Editing an antibody against ribonuclease VapC

The target is ribonuclease VapC from Devosia, a member of a family best known from bacterial toxin-antitoxin systems.

Target sequence: MSGFLIDTNVVSETRKRNASPAAMDYLSRLESEHTYISVLTLGELRRGVVAKQATDKIMAAEFQSWLDDIEREYVGRTLTITAEIAHRWGEITSDRTRPVVDSLIAATAIVHGLTVVTRNVRDYQTLGIPVINPWN

Starting antibody variable domains: VH: EVQLLESGGGLEQPGGSLRLSCVVSGFPLRDHYVNWVRQAPGKGLEWVAIILFIFGSKYHADSVKGRFTISRDDSKNTLFLQMNNLRAEDTAVYYCTTTITTSDGEYEDFWGQGTLVTVSS VL: DIVMTQSPLSLPVSPGEPASISCRSTQSLEYDDYNNLDWYLQKPGQSPQLLIYLASNRASGVPDRFSGSGSGTYFTLKISRVEAEDFGVYYCVQDLYLEYTFGQGTKLEIK

Folding the sequences together gives this model.
């Protein structure tokens, strides 16, 4: 049974009223119990909340409330960075400097045998993992 | 053919409860955000609650927070509004509504016919 | 909280004449180069229907006599020639935030 690691940009799309119909259709067909997020995705979303607090407190509060719901939904399906994942990360980044967050997410997908679902296929293409862009 | 059909309205006393339903056909409810909007007799439109795509994040107007709960049943393609501790000011026609983005990027909205909730002692 | 103020609240007009309705918000509705302001029409005895979204885009099936404009805090809906089916109450609504805020409505009525 294959599973999916849902990247931050796909999770974020579910907050938008003008979300891509193609992306929402794809995501809705996945069995929720076979979808995962990285703990790093929670960090990226929280960073977005904090950044928004400086410019729009109402939107930041809405964003935080939505993030709380995402965390609740993914209790038990949020993948942490383990020693095994850190080792795999070292292996796949040994040839050159790579963006740390993206490459750790890739290492997570490798260790767990997951397909990455993301808008930014280029971020993962050279790392030898299955990747799907649900916008297409 | 897209169709939204509300039901469950009626007469209730202050402090009572009602559960509104909105049966959706023509698209999977899970794929779209959906709202409850109400209109008191002779008054304007007031937003009540929204449930978002896929993960079902829920938001409620301050005037109903803690008393009303939006939810959905994806297997029955049905939206709900559980209304507890009703007040006279909750008297209104309640609509379920959504906006769909077509493949060419245009918006198309859908509204039910509404269901009347009357709260009086 | 955002307050949406429409003007006028009542607009008598004869069929064939132009109409213009304004909507003002207490804060900017601009986000990511979009103005998050929609216009709805509610005809007598009917559910509301979307006319204009994102300030200036006509919803599917809306005739081109309807046009929206504006940005930031001030928006206008224009009808180039009012037809019999255009009478009813017009609402602006902000949807920048998940909590929608409607204007109080403008009743377009036969002069």
């Amino acid at each position: 049974m294959s599973g999916f690691l849902i990247d931050t940009n796909v999770v974020s799309e579910t907050r938008k009223r003008n979300a891509s119909p193609a992306a929402m259709d794809y995501l809705s067909r996945l069995e929720s119990e076979h979808t995962y997020i990285s703990v790093l995705t929670l960090g990226e979303l929280r960073r977005g909340v904090v950044a928004k607090q400086a410019t729009d407190k109402i939107m930041a509060a809405e964003f935080q409330s939505w993030l709380d719901d995402i965390e609740r939904e993914y209790v038990g399906r949020t993948l942490t960075i383990t020693a095994e994942i850190a080792h795999r990360w070292g292996e796949i980044t040994s040839d050159r400097t790579r963006p740390v967050v993206d490459s750790l997410i890739a290492a997570t997908a490798i260790v767990h045998g997951l397909t990455v679902v993301t808008r930014n296929v280029r971020d993962y293409q050279t790392l030898g993992i299955p990747v799907i862009n649900p916008w297409n | 053919e897209v169709q939204l059909l509300e039901s469950g309205g009626g007469l209730e006393q202050p402090g009572g409860s009602l559960r509104l339903s909105c049966v959706v056909s023509g698209f999977p409810l899970r794929d779209h955000y959906v709202n409850w909007v109400r209109q008191a007799p002779g008054k304007g439109l007031e937003w009540v609650a929204i449930i978002l795509f896929i993960f079902g994040s829920k938001y409620h107007a301050d005037s109903v927070k803690g008393r009303f709960t939006i939810s959905r049943d994806d297997s029955k393609n049905t939206l709900f509004l559980q209304m507890n501790n009703l007040r006279a000011e909750d008297t209104a026609v309640y609509y379920c509504t959504t906006t769909i983005t077509t493949s060419d990027g245009e918006y198309e909205d859908f509204w039910g016919q509404g269901t009347l909730v009357t709260v009086s002692s | 909280d955002i307050v949406m103020t429409q003007s006028p609240l009542s607009l008598p007009v004869s069929p064939g004449e132009p109409a213009s309705i304004s909507c003002r918000s207490t804060q900017s509705l601009e986000y990511d180069d979009y103005n998050n302001l929609d216009w709805y029409l509610q005809k007598p005895g009917q559910s509301p229907q979307l006319l204009i979204y994102l300030a200036s885009n006509r919803a599917s099936g809306v005739p081109d006599r309807f046009s929206g404009s504006g940005s930031g805090t001030y928006f206008t809906l224009k009808i180039s020639r009012v037809e019999a089916e255009d009478f009813g109450v017009y609402y602006c609504v902000q949807d920048l935030y998940l909590e929608y805020t409607f204007g109080q409505g403008t009743k377009l009525e036969i002069k």

The site spans several helices and their adjoining loops. It includes a basic stretch (R15, K16, R17), acidic residues such as D56, E62 and D69, and nonpolar surface around M24, M59 and I70. Antibody residues carry H: for the heavy chain or L: for the light chain, while target residues have no prefix. Numbering is sequential along each chain.

Each design is made from the best one so far, the incumbent, and compared with it. All structures and outcomes here are model predictions, not laboratory measurements.

What does H:L52Y do in the second heavy-chain binding loop, CDR-H2?

Prediction: Predicted affinity is much lower. The leucine only grazes T14, R15 and W66, and with tyrosine the antibody cannot be placed reliably. The ring may be too bulky, but there are no dependable new contacts to check.

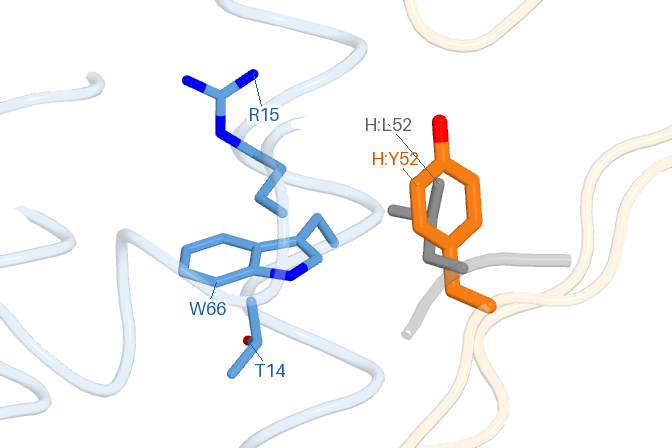
H:L52Y near T14, R15 and W66, with the old side chain in gray, the new one in orange and target residues in blue. Throughout, dashed lines are the polar contacts of just the one model drawn; the text counts only contacts that most of the models share.

What about a smaller residue there, with H:L52V?

Prediction: This also gives much lower predicted affinity, and the starting design stays. Again no reliable binding arrangement emerges. Bulk alone cannot explain both results, so the position may depend on leucine's particular shape.

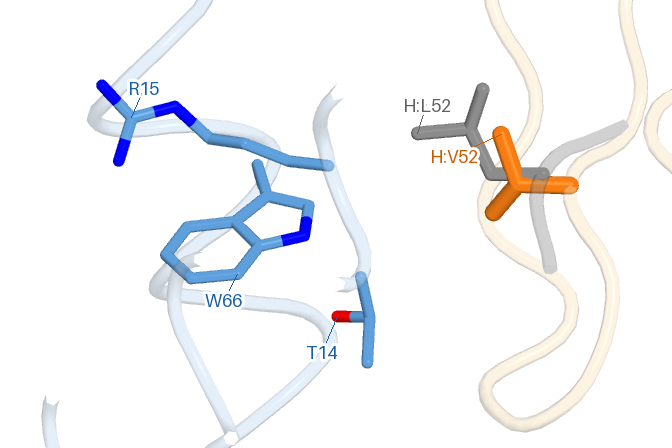
H:L52V beside T14, R15 and W66.

How does the neighboring edit H:F53H fare?

Prediction: Predicted affinity is much higher, and this design becomes the incumbent. Phenylalanine rests against A19 and M24. Histidine keeps those contacts, reaches R17 and hydrogen bonds to the backbone of T14 and K16. The gain plausibly comes from a ring that still packs but also offers nitrogens to polar backbone groups at the end of a helix.

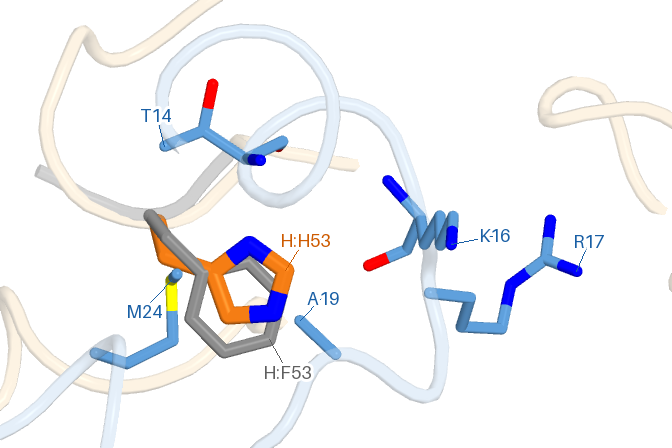
H:F53H among T14, K16, R17, A19 and M24.

What happens when L:Y31T and L:E99D come together?

Prediction: Predicted affinity is about the same, so neither edit is kept. In CDR-L1, threonine gives up the tyrosine's contact with M59. In CDR-L3, aspartate leaves a negative charge near E62, just as glutamate does, so any repulsion probably remains.

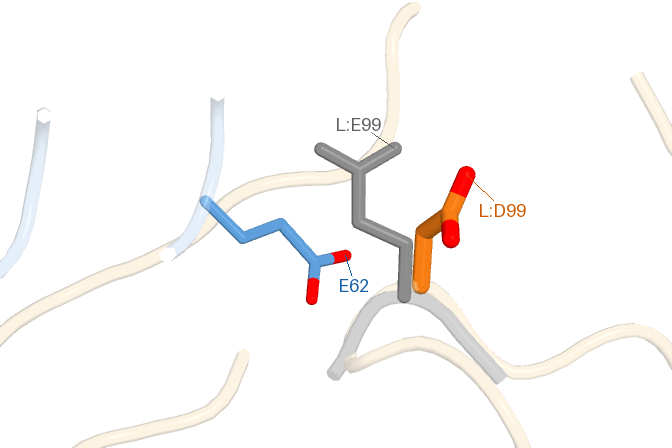
L:E99D next to E62.

What is the effect of H:Y33H in CDR-H1?

Prediction: The design has much lower predicted affinity and is dropped. Tyrosine lies against R17, whereas the histidine version yields no trustworthy complex. A broad aromatic ring is a good partner for arginine, and the smaller ring may be a poor substitute.

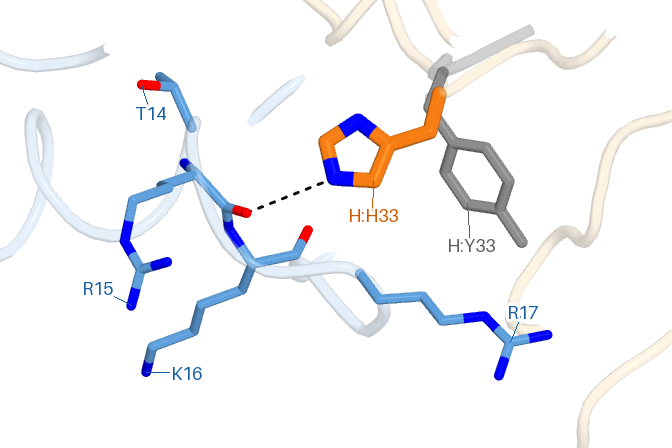
H:Y33H near T14, R15, K16 and R17.

How does a positive charge in CDR-L3, from L:L98R, play out?

Prediction: Predicted affinity falls far below the incumbent's. Leucine sits against E62 and hydrogen bonds to it through its own backbone. Arginine does not pair with that acid, and instead brushes R15, K16 and R17, where like charges may repel it.

Elsewhere, L:D38 and L:D95 gain salt bridges to R17, but H:H53 loses contact with R17 and A19, and H:Y59 loses its bond to the E62 backbone. The new bridges apparently do not repay the disruption.

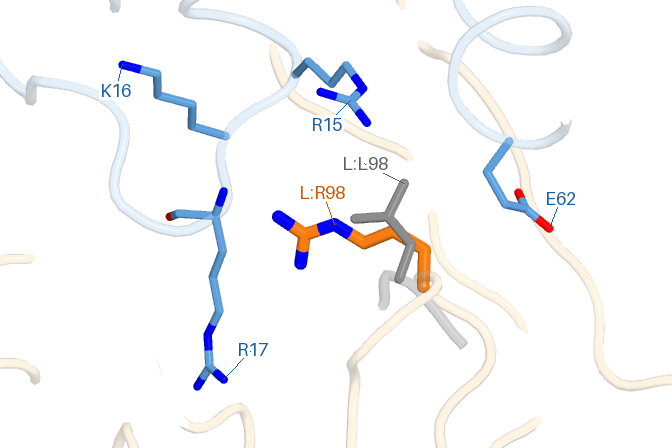
L:L98R with R15, K16, R17 and E62.

What comes of pairing H:D31L with H:L52F?

Prediction: The pair brings much lower predicted affinity and is discarded. In CDR-H1, H:D31 hydrogen bonds to S28 and sits near the like-charged D25; leucine trades this for packing against M24 and D25. H:F52 extends its position's contact from R15 to K16 and R17, while H:I54 loses T14 and H:Y59 loses E62. This fits a preference for H:L52, though either edit could be responsible.

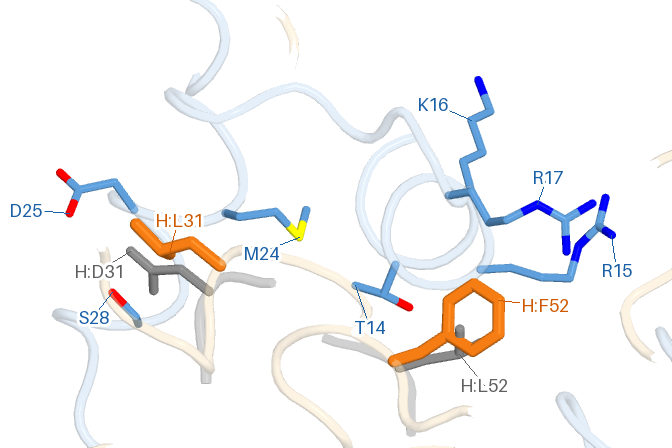
H:L52F and H:D31L with T14, R15, K16, R17, M24, D25 and S28.

What does L:Y97H do in CDR-L3?

Prediction: Predicted affinity is higher, making this the new incumbent. Histidine preserves the backbone hydrogen bond to R17, the hydrogen bond to D56 and the packing against D56, I58 and M59. It sheds tyrosine's contact with E62, and L:Q27 gains a hydrogen bond to D56. The smaller ring may let the light chain settle better around that aspartate.

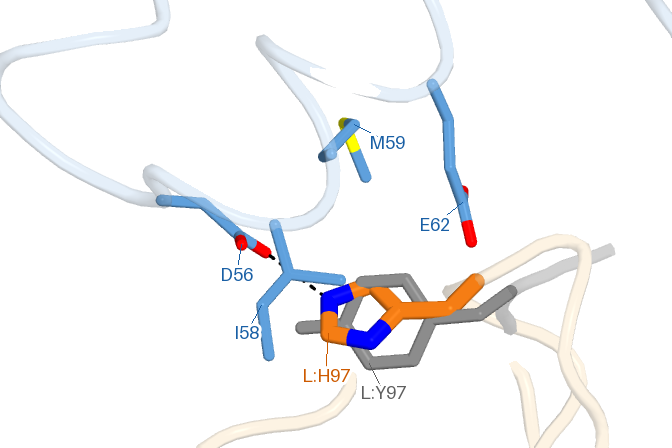
L:Y97H beside D56, I58, M59 and E62.

How do H:Y33H and H:Y107F fare together?

Prediction: They give lower predicted affinity, and the incumbent holds. Histidine keeps the R17 contact and adds packing and hydrogen bonds at R15 and K16, bonding to their backbone. In CDR-H3, phenylalanine touches N18 as tyrosine does. The contacts do not explain the decline, and this design cannot separate the edits.

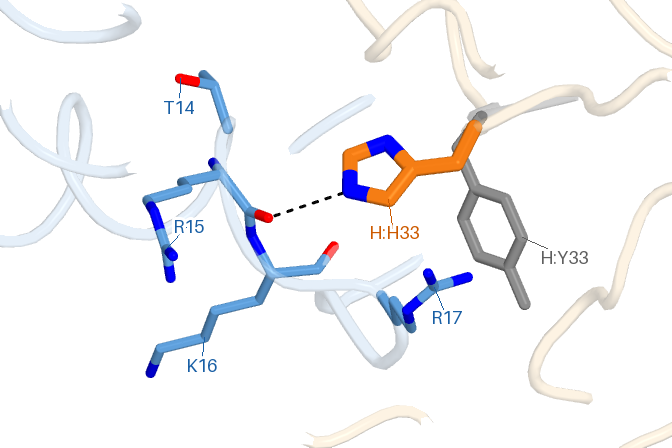
H:Y33H alongside T14, R15, K16 and R17.

What follows from H:P28T in CDR-H1?

Prediction: Predicted affinity is essentially unchanged, and proline stays. Neither residue makes lasting contact with the target, which probably accounts for the indifference.

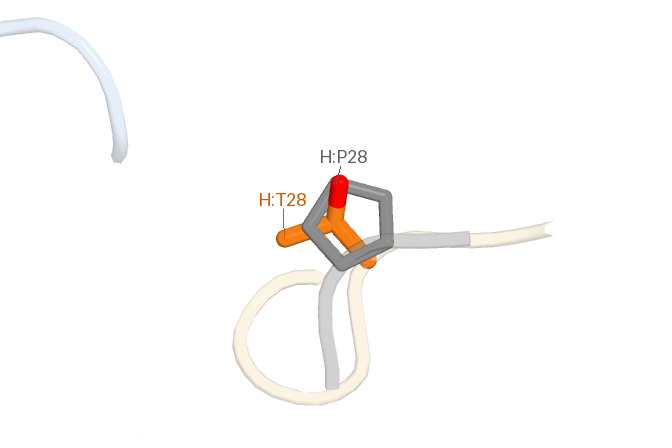
H:P28T, with no target residue near enough to draw.

What about L:Q27Y combined with L:H97Q?

Prediction: Much lower predicted affinity rules this pair out. In the incumbent, both positions hydrogen bond to D56, and L:H97 also engages R17, I58 and M59. The edited antibody has no dependable placement. Disturbing the partners of D56 is a plausible cause, though each edit's share is unknown.

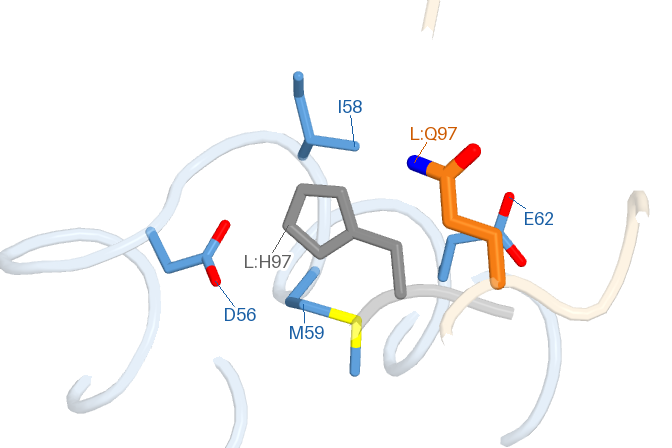
L:H97Q near D56, I58, M59 and E62.

How does H:Y33H behave alone, now that the incumbent carries L:H97?

Prediction: Predicted affinity is lower, so tyrosine remains. Where tyrosine leans on R17, histidine touches K16 and R17 and bonds to the backbone of R15 and K16, while H:D31 loses contact with M24. Every design with this edit has lost ground, suggesting that the larger ring is worth more here than added hydrogen bonds.

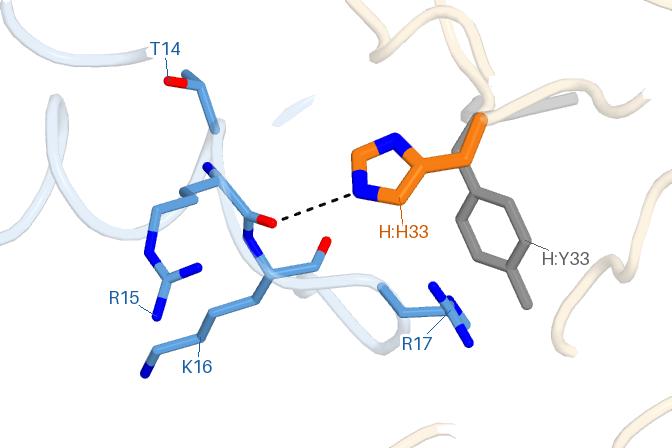
H:Y33H with T14, R15, K16 and R17.

What happens when L:D95G removes a side chain from CDR-L3?

Prediction: There is little change in predicted affinity, and the edit is not kept. Packing against R17 disappears, as does the contact between H:D31 and M24, but glycine retains the backbone hydrogen bond to R17. The main chain may be what matters here.

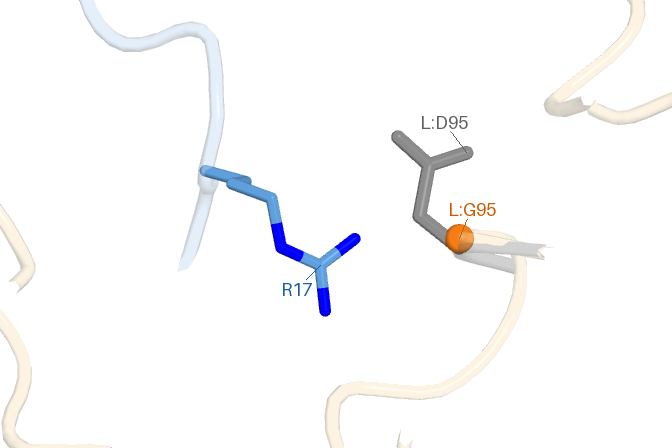
L:D95G next to R17.

What does L:Y31R do in CDR-L1?

Prediction: Predicted affinity stays about level, and the incumbent stands. Arginine meets M59 as tyrosine does, while bringing positive charge near R15 and K52. Together with the earlier threonine design, this suggests a tolerant position.

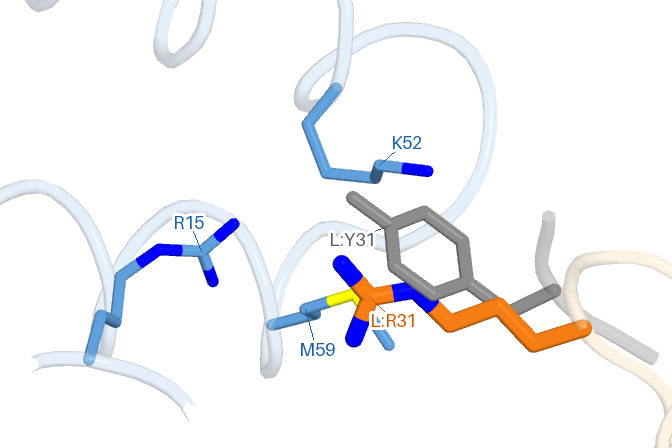
L:Y31R among R15, K52 and M59.

What is the effect of removing a charge with H:D31N?

Prediction: The design roughly matches the incumbent in predicted affinity and is not adopted. Asparagine keeps the hydrogen bond to S28 and ends the like-charge pairing with D25. However, it loses the M24 contact, and H:L52 loses R15, so gains and losses may cancel.

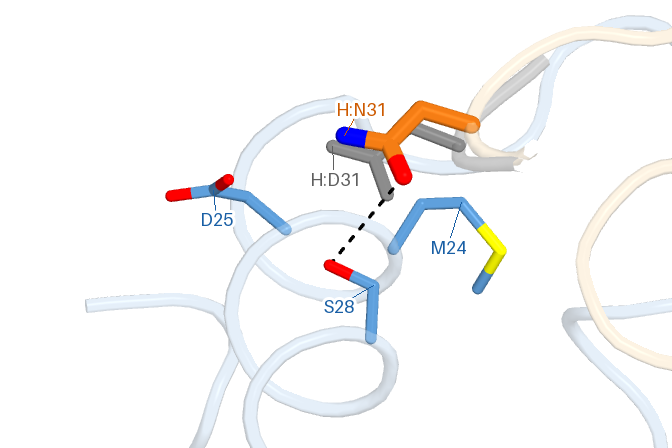
H:D31N beside M24, D25 and S28.

How does H:Y107R fare in CDR-H3?

Prediction: Predicted affinity hardly moves, and tyrosine is retained. Either side chain lies against N18. H:D31 loses its M24 contact and H:H53 its bond to the T14 backbone, with no evident net cost.

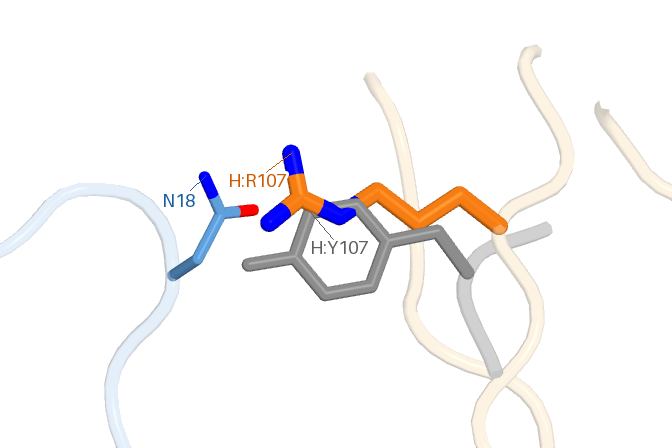
H:Y107R next to N18.

What results from H:D31A together with H:F55Y?

Prediction: Predicted affinity is higher, and both edits are carried forward. Alanine keeps the M24 contact and removes the charge near D25, but gives up the hydrogen bond to S28; H:R30 also loses its bond to the S28 backbone. In CDR-H2, tyrosine keeps phenylalanine's packing against T14, I70, E73 and Y74 and adds a hydrogen bond to Y74. The added hydroxyl, the small neutral residue or both could account for the gain.

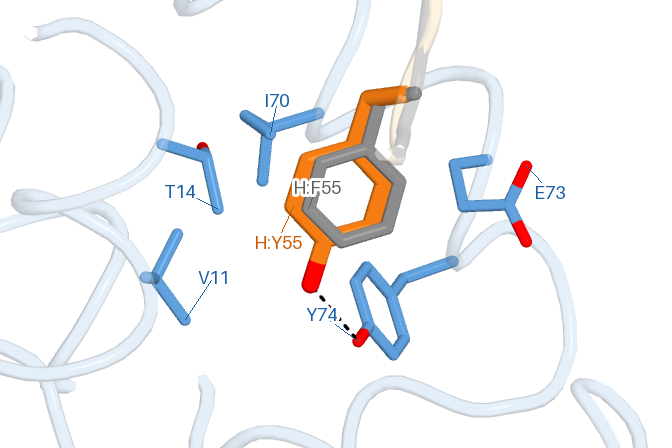
H:F55Y among V11, T14, I70, E73 and Y74.

The best design overall carries H:D31A, H:F53H, H:F55Y and L:Y97H. Its predicted affinity is much higher than the starting design's, and its interface is modelled with confidence.

Final sequences: VH: EVQLLESGGGLEQPGGSLRLSCVVSGFPLRAHYVNWVRQAPGKGLEWVAIILHIYGSKYHADSVKGRFTISRDDSKNTLFLQMNNLRAEDTAVYYCTTTITTSDGEYEDFWGQGTLVTVSS VL: DIVMTQSPLSLPVSPGEPASISCRSTQSLEYDDYNNLDWYLQKPGQSPQLLIYLASNRASGVPDRFSGSGSGTYFTLKISRVEAEDFGVYYCVQDLHLEYTFGQGTKLEIK

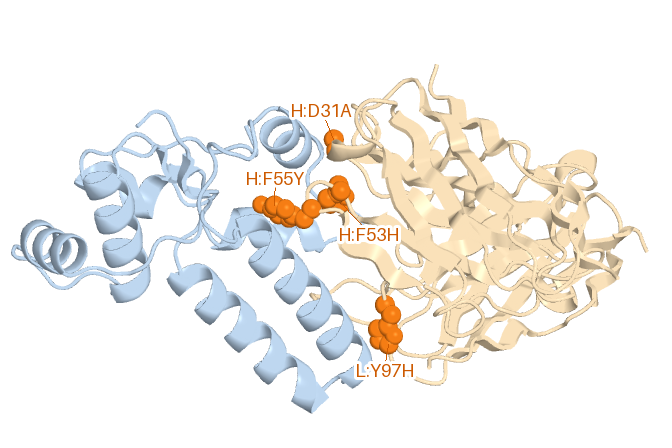
The whole final complex, with the target in pale blue, the antibody in pale orange and side chains that differ from the start as orange spheres.

For this site, the predictions favor a CDR-H2 that combines packing with well-placed polar atoms. The clearest case is H:H53, a compact ring that bonds to the backbone of T14 and K16. Around it, H:L52 meets R15, H:I54 covers M24 and L27, H:S57 bonds to D69, and H:Y59 bonds to the backbone of E62 and W66. A hydroxyl-bearing ring at H:Y55 and a small neutral H:A31 are favored as a pair.

In the light chain, the predictions favor histidine at L:97, which shares D56 with L:Q27, and leucine at L:98 against E62. Both chains hold R17, through the rings of H:Y33 and L:Y100 and the backbone of CDR-L3. Positions H:28, H:107, L:31 and L:95 each tolerate a substitution without predicted benefit.

The predictions argue against replacing H:L52 with valine or an aromatic residue, shrinking H:Y33 to histidine, putting arginine at L:98 near the basic stretch, or combining L:Q27Y with L:H97Q. They tend to reward new hydrogen bonds where the existing fit is largely preserved, but extra polar contacts alone do not ensure higher predicted affinity.